Designing a nanobody against glycine cleavage system H protein

A lysine stands out at this site on glycine cleavage system H protein from Gammaproteobacteria, offering a positive charge on a long, greasy stem amid several acidic residues. The binder is a nanobody, numbered sequentially along its chain, as is the target. Every structure and outcome here is a computed prediction, with no measured affinity behind it.

Target sequence: MSNLPPQLRYTESHSWVIFEDDVLLVGITDYAQNALGDIVFVESPEDGMHYQQGQQIGMIESVKTGSDIYAPVTGKVVDVNEALINSPELINEDPYSAWIYKILPASKVEIEQLLTAKDYLNLINKN

Starting nanobody: EVQLVESGGGLVQAGGSLRLSCAASGFTFSSKAMYWYRQAPGKEREWVAAISSKGDTAYADSVKGRFTISRDNSKNTVYLQMNSLKPEDTAVYYCNVAIFLRGLRYIDYWGQGTQVTVSS

A model of the two together, with the target as the first chain:
């Protein structure tokens, strides 16, 4: 079973989310990195760009396949994790430390819609 | 005790401008993102603009290019400069801060609101 820290929130597209001060830290789940295999490239969102909830915001490529990543909330990207440019395998090593980007949420109500660890576990167990 | 007090609303002709202010107290203002929302009669409260503690801004599509959010940490005040006002901007405008807790839990604090009325 995938590790699912209970203090995080999750999306149907396999992102995890937590506050860091006044912005959201976003990465992909342990389930997602396991399904992808060895990650070789991360196409991060564009720093400073505004995204709508559910909009494609980036892509992750592994030796097996690629997967789009989607914005968990409407907001503006305010930072990207440059360590993943040279070391995308950090996501495989510890996905919950390997944040991909930070986003300033525009609407806080979208945060309330995010899945708890329990709801996300139910989602991935249906597959 | 967190308090937010909006001011600067009023009646203005279409095409005009208003500047809203929100005086904040009871929390560490300089470390928190601040938000403006509005609520028109018969409609749900909607987000208008946000400014992070570092000064990054975001705007709803309906106000982009016309409204500017700013902050003055020395005065614990957030502002909304509203230009090129339209009748559809008519609403009560609310200042908001969220005090974040663990696990994406938060407590919203709202001001009393200030009425903006844009006549055609």
């Amino acid at each position: 079973m995938s590790n699912l820290p209970p203090q995080l929130r999750y999306t149907e597209s396999h992102s995890w989310v937590i506050f860091e001060d006044d912005v959201l830290l976003v990465g992909i789940t342990d389930y997602a990195q396991n399904a992808l295999g060895d990650i070789v490239f991360v196409e991060s969102p564009e720093d400073g760009m505004h995204y709508q909830q559910g909009q494609q915001i980036g892509m992750i490529e592994s030796v097996k396949t690629g997967s789009d990543i989607y914005a968990p909330v409407t907001g503006k990207v305010v930072d990207v994790n440059e360590a993943l440019i040279n070391s995308p395998e950090l996501i495989n090593e510890d996905p919950y430390s390997a944040w991909i980007y930070k986003i300033l949420p525009a609407s806080k109500v979208e945060i309330e819609q995010l899945l708890t660890a329990k709801d996300y576990l139910n989602l991935i167990n249906k597959n | 005790e967190v308090q937010l007090v909006e001011s600067g609303g009023g009646l203005v002709q279409a095409g005009g401008s208003l500047r809203l202010s929100c005086a904040a107290s009871g929390f560490t203002f300089s470390s928190k993102a601040m938000y403006w929302y509005r609520q028109a009669p018969g409609k749900e409260r909607e987000w208008v603009a946000a400014i992070s503690s570092k000064g990054d801004t975001a705007y709803a599509d309906s106000v982009k290019g016309r409204f500017t959010i700013s902050r003055d940490n020395s005065k614990n005040t957030v502002y909304l400069q509203m230009n090129s006002l339209k009748p559809e901007d008519t609403a009560v405008y609310y200042c908001n801060v969220a005090i974040f807790l663990r696990g994406l839990r938060y407590i919203d604090y709202w001001g009393q609101g200030t009425q903006v009325t844009v006549s055609s």

Each design makes replacements in the nanobody and is compared with the reference, the best design so far, beginning with the starting sequence. Replacements carry forward only when a design becomes the reference.

1. Problem: Ser52 in CDR2 rests against the target's Leu104. Is Ser52 to Asp predicted to make the association less stable? Solution: Yes, much less stable, and no reliable binding pose emerges. A carboxylate probably suits neither the greasy leucine nor the target's nearby Asp22.

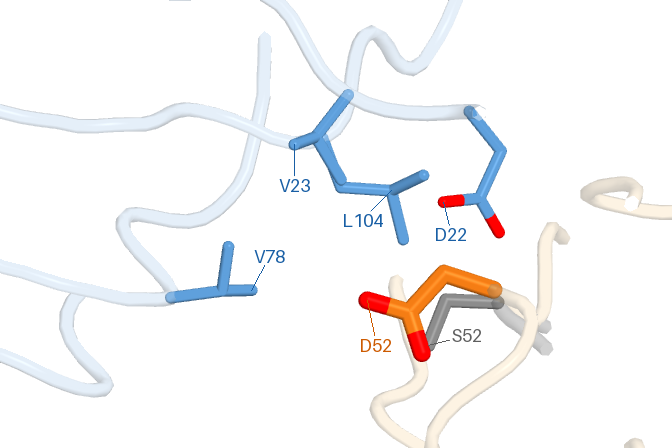
Ser52 to Asp near target Asp22 and Leu104, with the old side chain gray, the new one orange and target residues blue. Dashes in these pictures mark polar contacts in a single prediction; some don't hold up in repeat predictions, and the text doesn't count them.

2. Problem: Ala33 and Ser53 meet target Asp22, Ser52 meets target Leu104, and Gly103's backbone hydrogen-bonds to target Arg9. Can a design with Ala33 to Thr, Ser52 to Asp, Ser53 to Thr and Gly103 to Arg out-bind the reference? Solution: No, it is predicted to fall far short, and its placement is uncertain. Asp52 could account for this alone, so little is learned about the others.

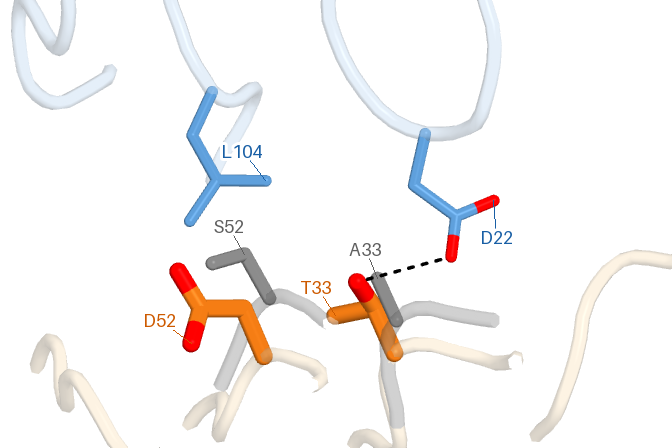
Ala33 to Thr and Ser52 to Asp beside target Asp22 and Leu104.

3. Problem: Tyr59 grazes target His50, while Asn96, Phe100 and Gly103 contact target Lys108, Phe19 and Arg9, respectively. Assess whether Tyr59 to Ile, Asn96 to Thr, Phe100 to Glu and Gly103 to Ile together gain or lose affinity. Solution: A large loss is predicted, with no dependable pose. Target Asp21 and Asp22 may repel Glu100, though no replacement is isolated.

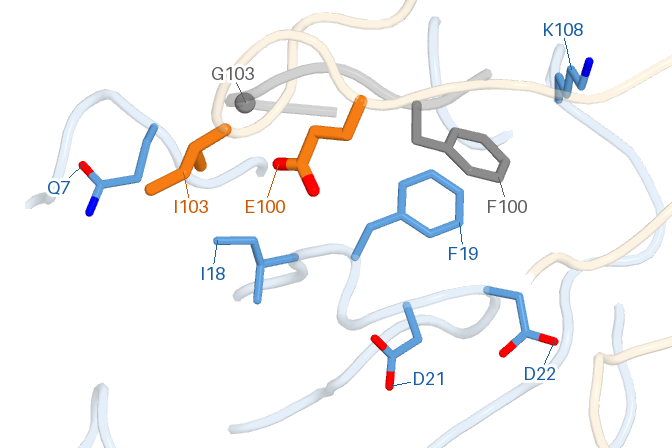
Gly103 to Ile and Phe100 to Glu near target Ile18, Phe19, Asp21 and Asp22.

4. Problem: The binder's Asp108 forms a salt bridge with the target's Lys108. Does Asp108 to Gln, combined with Ser52 to Asp, Ser53 to Thr and Gly103 to Arg at the contacts described above, destabilize the association? Solution: Yes, severely in the model, which cannot settle on a pose. Neutral glutamine cannot form a salt bridge, but Asp52 again obscures the cost.

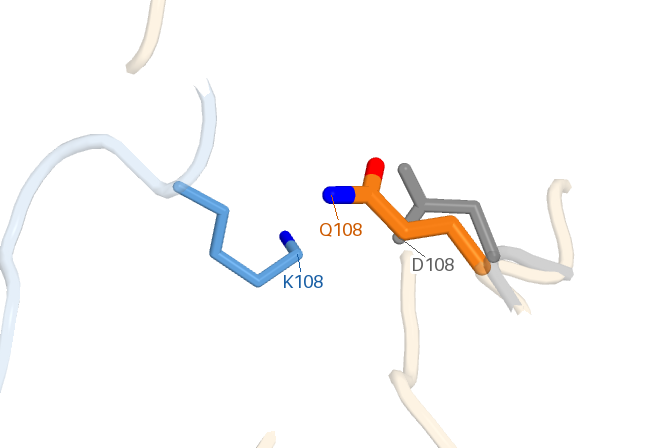
Asp108 to Gln beside target Lys108, with the variant laid onto the reference pose.

5. Problem: In CDR2, Ser52, Asp56 and Thr57 touch target Leu104, Val78 and Lys76, respectively. The binder's own Leu104, in CDR3, lies against target Arg9, Ile18, Phe19 and Ile111. Can Ser52 to Gly, Asp56 to Glu, Thr57 to Val and Leu104 to Ala out-bind the reference? Solution: No, the design is predicted to fall short. Its contacts are too uncertain to show which loop is responsible.

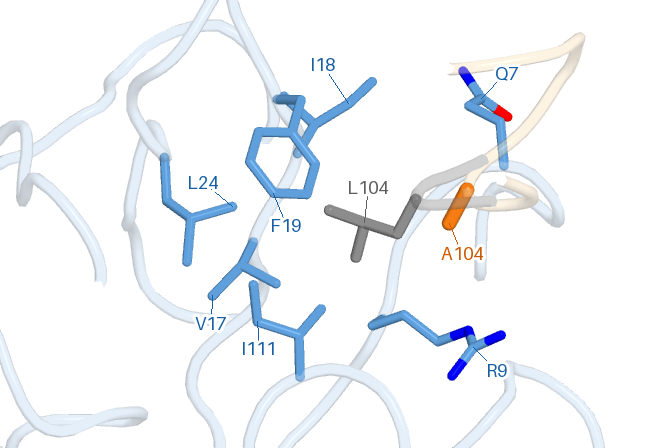
Binder Leu104 to Ala near target Arg9, Ile18, Phe19 and Ile111.

6. Problem: Tyr59 skims target His50, and Asn96 in CDR3 hydrogen-bonds to target Lys108. Is a design with Tyr59 to Met and Asn96 to Thr likely to gain or lose affinity? Solution: It is predicted to lose affinity, and lacks a convincing pose. Threonine's shorter reach may leave the lysine without a partner, although Met59 could also contribute.

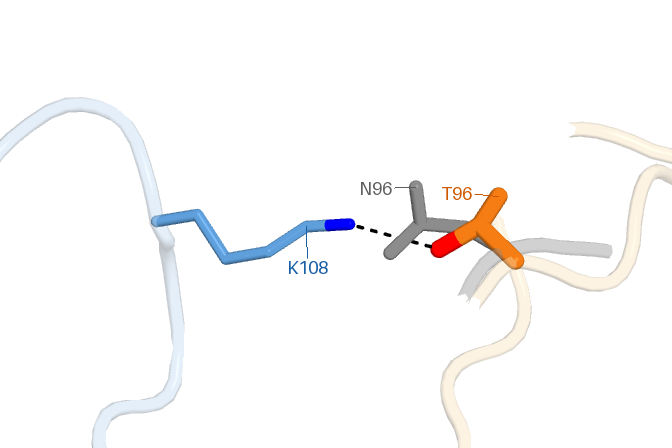
Asn96 to Thr beside target Lys108.

7. Problem: Ala98 in CDR3 sits against target Lys108. Does Ala98 to Gln make the modelled association less stable? Solution: Yes, by a wide margin, and the binder has no clear placement. Glutamine can hydrogen-bond to lysine, but there is probably too little room for it here.

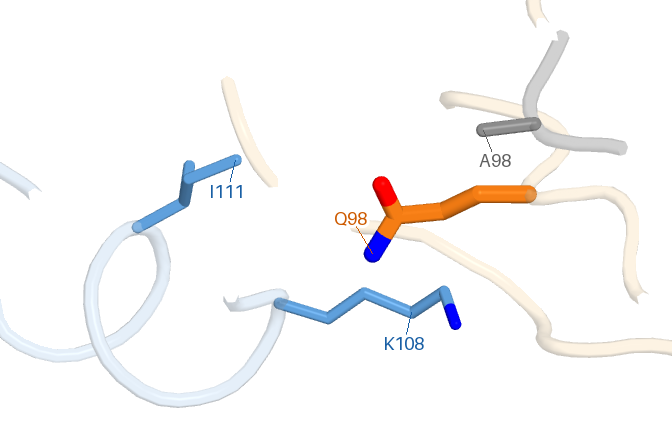
Ala98 to Gln near target Lys108 and Ile111.

8. Problem: Asp56 touches target Val78, Ala58 brushes target His50, Lys76 and Leu104, Ala98 meets target Lys108, and binder Leu104 covers the patch around target Ile18. Can Asp56 to Gly, Ala58 to Ser, Ala98 to Ser and Leu104 to Arg beat the reference? Solution: No, predicted binding is far weaker, with the pose unresolved. One possible cause is the positive charge of Arg104 on a greasy patch beside target Arg9.

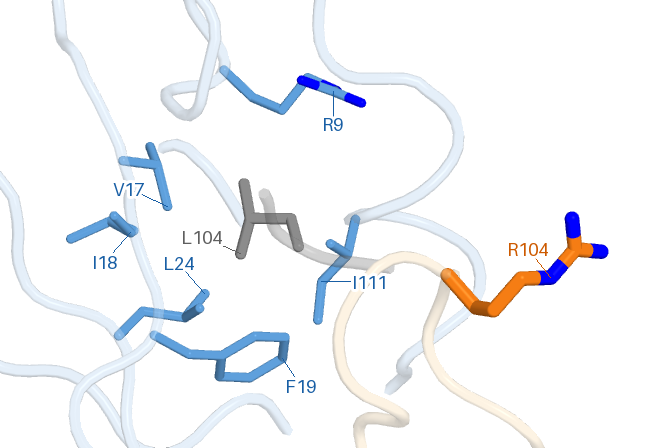
Binder Leu104 to Arg near target Arg9, Ile18 and Phe19, with the variant laid onto the reference pose.

9. Problem: Tyr35 in CDR1 hydrogen-bonds to the backbone of target Pro105 and leans on target Lys108. Assess the affinity effect of Tyr35 to Phe together with Ser52 to Thr, Tyr59 to Asn and Leu104 to Val, at the contacts already described. Solution: A loss is expected, and no trustworthy pose appears. Phenylalanine lacks a side-chain hydrogen-bond donor, which may be part of the reason.

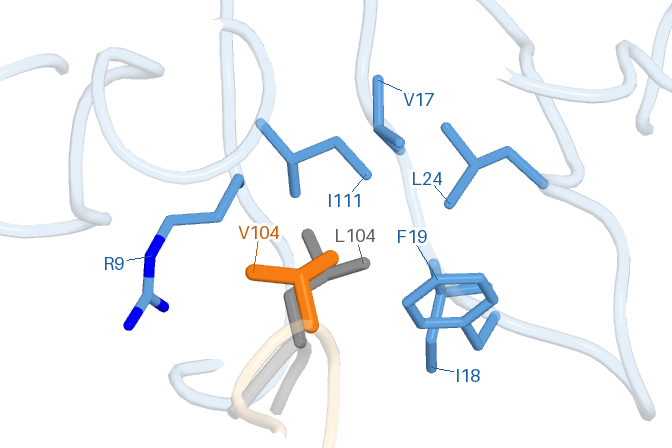
Binder Leu104 to Val near target Ile18, Phe19 and Ile111.

10. Problem: Tyr106 in CDR3 lies against target Lys108 and Glu112 and hydrogen-bonds to both, while Tyr59, Phe100 and Gly103 meet target His50, Phe19 and Arg9. Do Tyr59 to Leu, Phe100 to Leu, Gly103 to Met and Tyr106 to Leu destabilize the association? Solution: Yes, it is predicted to be less stable, and its geometry is doubtful. Losing Tyr106's ring and hydroxyl may matter, but the effects cannot be separated.

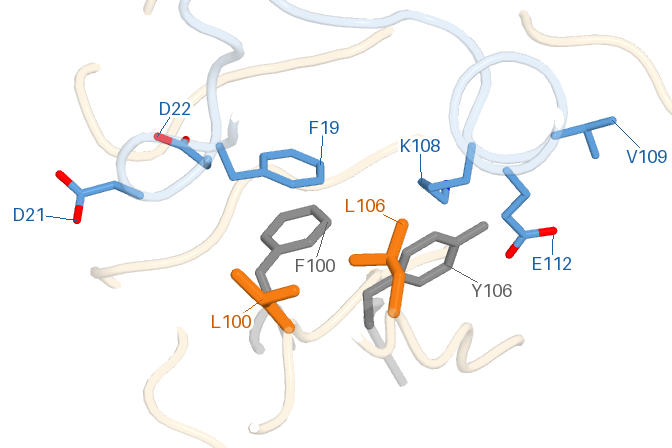
Tyr106 to Leu and Phe100 to Leu near target Phe19, Lys108 and Glu112.

11. Problem: Ala33 in CDR1 nestles against target Asp22. Can the Ala33 to Glu design out-bind the reference? Solution: No, it falls far short in the prediction and finds no firm pose. Glutamate probably crowds a tight spot while also bringing like charges together.

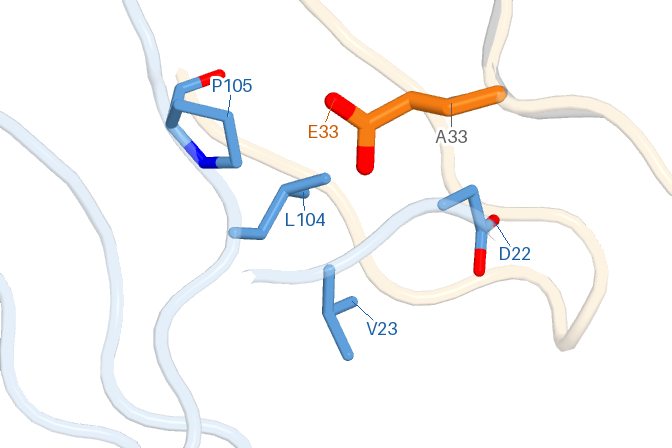
Ala33 to Glu near target Asp22 and Val23, with the variant laid onto the reference pose.

12. Problem: Ser52 and Asp56 touch target Leu104 and Val78, while Asn96 and Tyr106 both hydrogen-bond to target Lys108. Are Ser52 to Ala, Asp56 to Val, Asn96 to Gln and Tyr106 to Phe likely to gain or lose affinity? Solution: A large loss is predicted, without a credible pose. Lengthening one partner of the lysine and stripping the hydroxyl from another may disturb its hydrogen bonds, though the CDR2 replacements could share the blame.

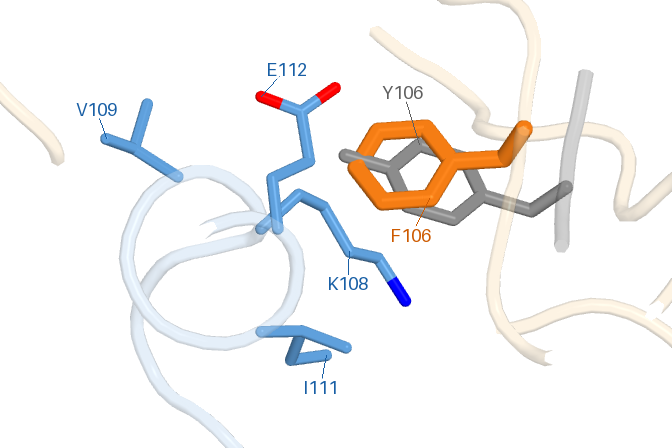
Tyr106 to Phe near target Lys108 and Glu112.

13. Problem: Tyr35 hydrogen-bonds to the target's Pro105 backbone, and both it and Asn96 contact target Lys108. Do Tyr35 to Trp and Asn96 to Asp make the association less stable? Solution: No, it is predicted to become more stable, and this design becomes the reference. Trp35 keeps the tyrosine's contacts and adds a hydrogen bond to the target's Ala106 backbone. Asp96 makes a salt bridge with the lysine, and binder Phe100 now touches target Asp22. Either replacement could explain the gain, since tryptophan offers a broader ring with a donor, and aspartate adds a complementary charge without extra bulk.

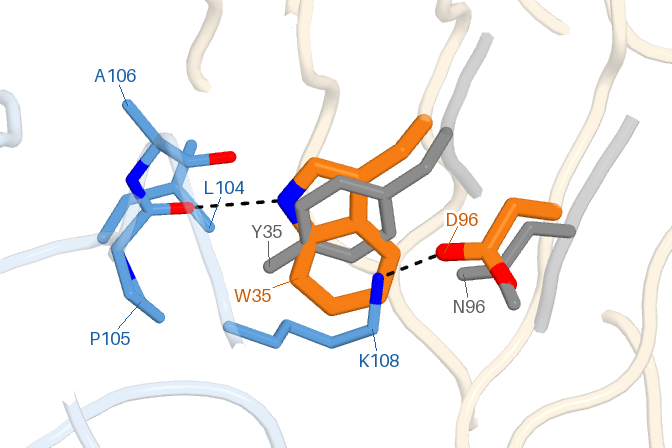
Tyr35 to Trp and Asn96 to Asp near target Pro105, Ala106 and Lys108.

14. Problem: In the current reference, Ala58 in CDR2 rests on target Lys76. Can Ala58 to Leu out-bind it? Solution: Yes, it is predicted to, and becomes the reference. Leu58 reaches target His50, Gly75 and Ala106 as well as Lys76. Framework Trp47 gains contact with target Ser107, while binder Ala50 leaves target Leu104. The larger nonpolar side chain probably fills space that alanine leaves empty.

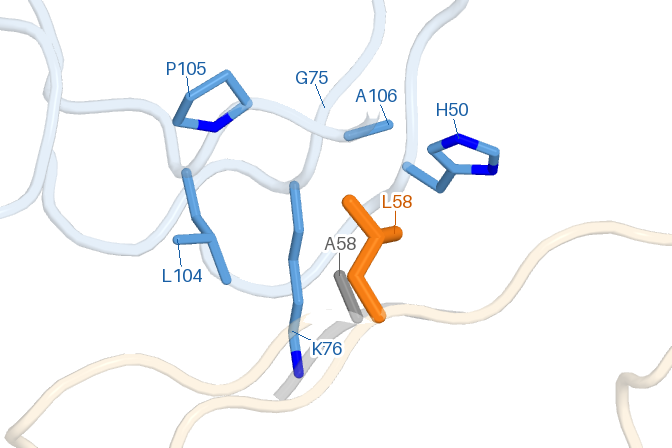
Ala58 to Leu among target His50, Gly75, Lys76 and Ala106.

15. Problem: Ala33 now both touches target Asp22 and hydrogen-bonds to it through the backbone, while Trp35 engages target Pro105, Ala106 and Lys108. Assess the affinity effect of Ala33 to His with Trp35 to Gln. Solution: A steep loss is expected, and the pose becomes unreliable. Histidine may crowd the aspartate, and glutamine gives up the broad ring, so either could be responsible.

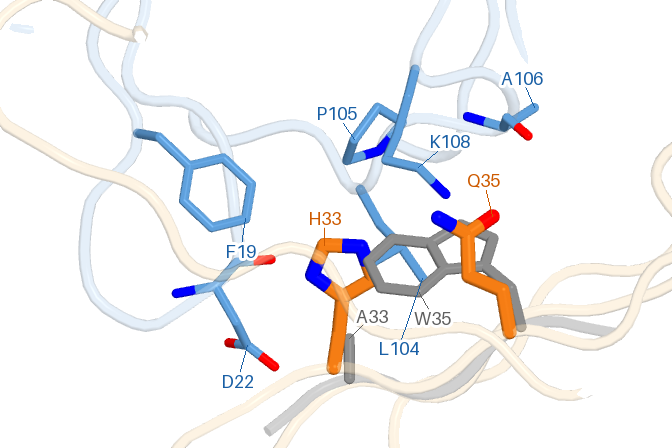
Ala33 to His and Trp35 to Gln near target Asp22, Pro105 and Lys108.

16. Problem: Ser53 hydrogen-bonds to target Asp22, and Phe100 lies on target Phe19, Asp21 and Asp22. Binder Leu104 covers target Arg9, Val17, Ile18, Phe19 and Ile111, while Arg105 grazes target Arg9 and Phe19. Do Ser53 to Tyr, Phe100 to Gln, Leu104 to Gly and Arg105 to Glu destabilize the association? Solution: No, predicted stability rises, making this the reference. Gln100 hydrogen-bonds to the backbone of target Phe19 and Asp21, Gly104 only brushes the target, and Tyr53 and Glu105 make no lasting contact. Binder Lys32 and Asp56 gain salt bridges to target Asp22 and Lys76, and Trp35 settles on target Pro105. Ser52 leaves target Leu104, while target Lys108 loses Ala98's contact and its backbone bond to Tyr106. The new polar contacts may outweigh the lost packing, but no single replacement can take the credit.

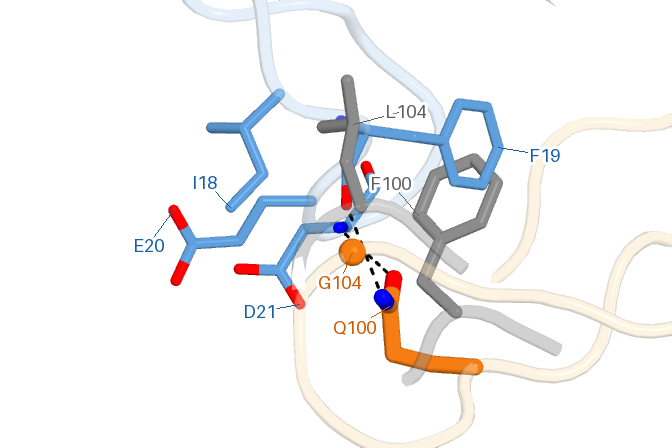
Binder Leu104 to Gly and Phe100 to Gln near target Ile18, Phe19 and Asp21, with the old binder laid onto the variant's pose.

17. Problem: Ala33 still holds target Asp22, and Gly103 lightly touches target Gln7 and Ile18. Can Ala33 to His with Gly103 to Asn out-bind the reference? Solution: No, it is predicted to fall far short, with no well-defined pose. Every larger residue tried at position 33 accompanies a loss, which suggests crowding, though Asn103 may also strain its loop.

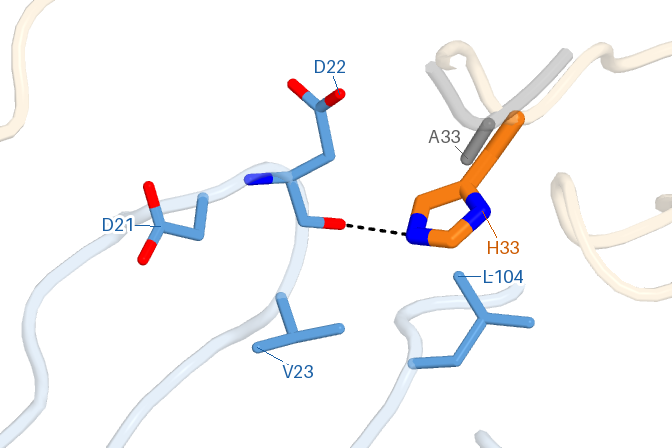
Ala33 to His near target Asp21, Asp22 and Val23.

18. Problem: Leu58 fits against target His50, Gly75 and Ala106. Is Leu58 to Phe likely to gain or lose affinity? Solution: A large loss is predicted, and the reference stands. Phe58 keeps those neighbors and adds target Lys76 and Leu104. Trp47 gains a hydrogen bond to the target's Ala106 backbone and Ala98 regains target Lys108, while Trp35 stops packing against target Pro105. These contacts do not explain the drop, though the rigid ring may fit less comfortably than leucine.

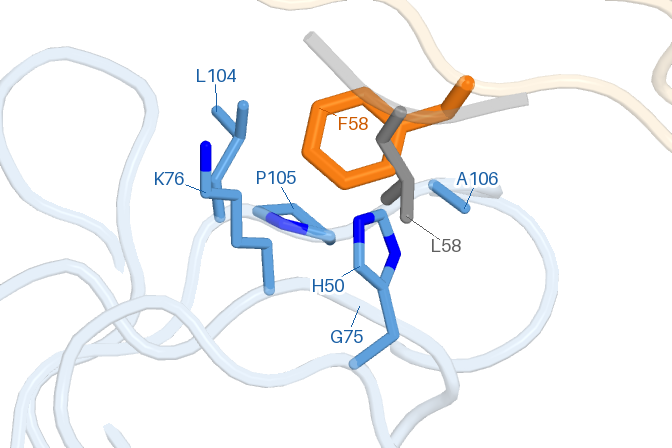
Leu58 to Phe among target His50, Gly75, Lys76 and Ala106.

The best overall is design 16, predicted to bind far better than the start and with a confidently modelled interface. It carries Tyr35 to Trp, Ser53 to Tyr, Ala58 to Leu, Asn96 to Asp, Phe100 to Gln, Leu104 to Gly and Arg105 to Glu.

Final nanobody: EVQLVESGGGLVQAGGSLRLSCAASGFTFSSKAMWWYRQAPGKEREWVAAISYKGDTLYADSVKGRFTISRDNSKNTVYLQMNSLKPEDTAVYYCDVAIQLRGGEYIDYWGQGTQVTVSS

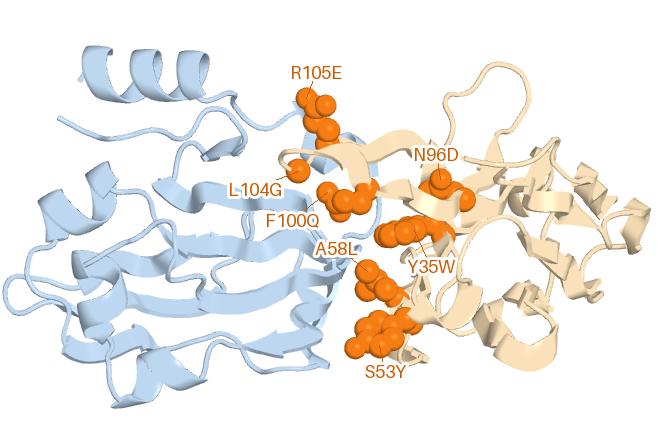
The final complex, with the target pale blue, the binder pale orange and side chains that differ from the start as orange spheres.

What does this target want from a binder? The predictions favor surrounding its Lys108 with acids and aromatic rings: binder Asp96 and Asp108 pair with the charge, Trp35 and Tyr106 flank the side chain, and framework Tyr37 bonds to the backbone. Position 35 appears to suit a broad ring that can also donate a hydrogen bond to the target's Pro105 and Ala106 backbone, with framework Trp47 packed nearby.

Elsewhere, they favor a medium-sized aliphatic residue at binder position 58, a small one at 33 and 98, and complementary charges, with Lys32 facing target Asp22 and Asp56 facing target Lys76. Neutral, polar Gln100 appears to suit the backbone of target Phe19 and Asp21, although it is tested only alongside other replacements. In that same combination, the extensive packing of binder Leu104 is dispensable.

The predictions most clearly disfavor acids at binder positions 33 and 52, near target Asp22, as well as glutamine at 98 and phenylalanine at 58, where touching more of the target comes with much weaker predicted binding.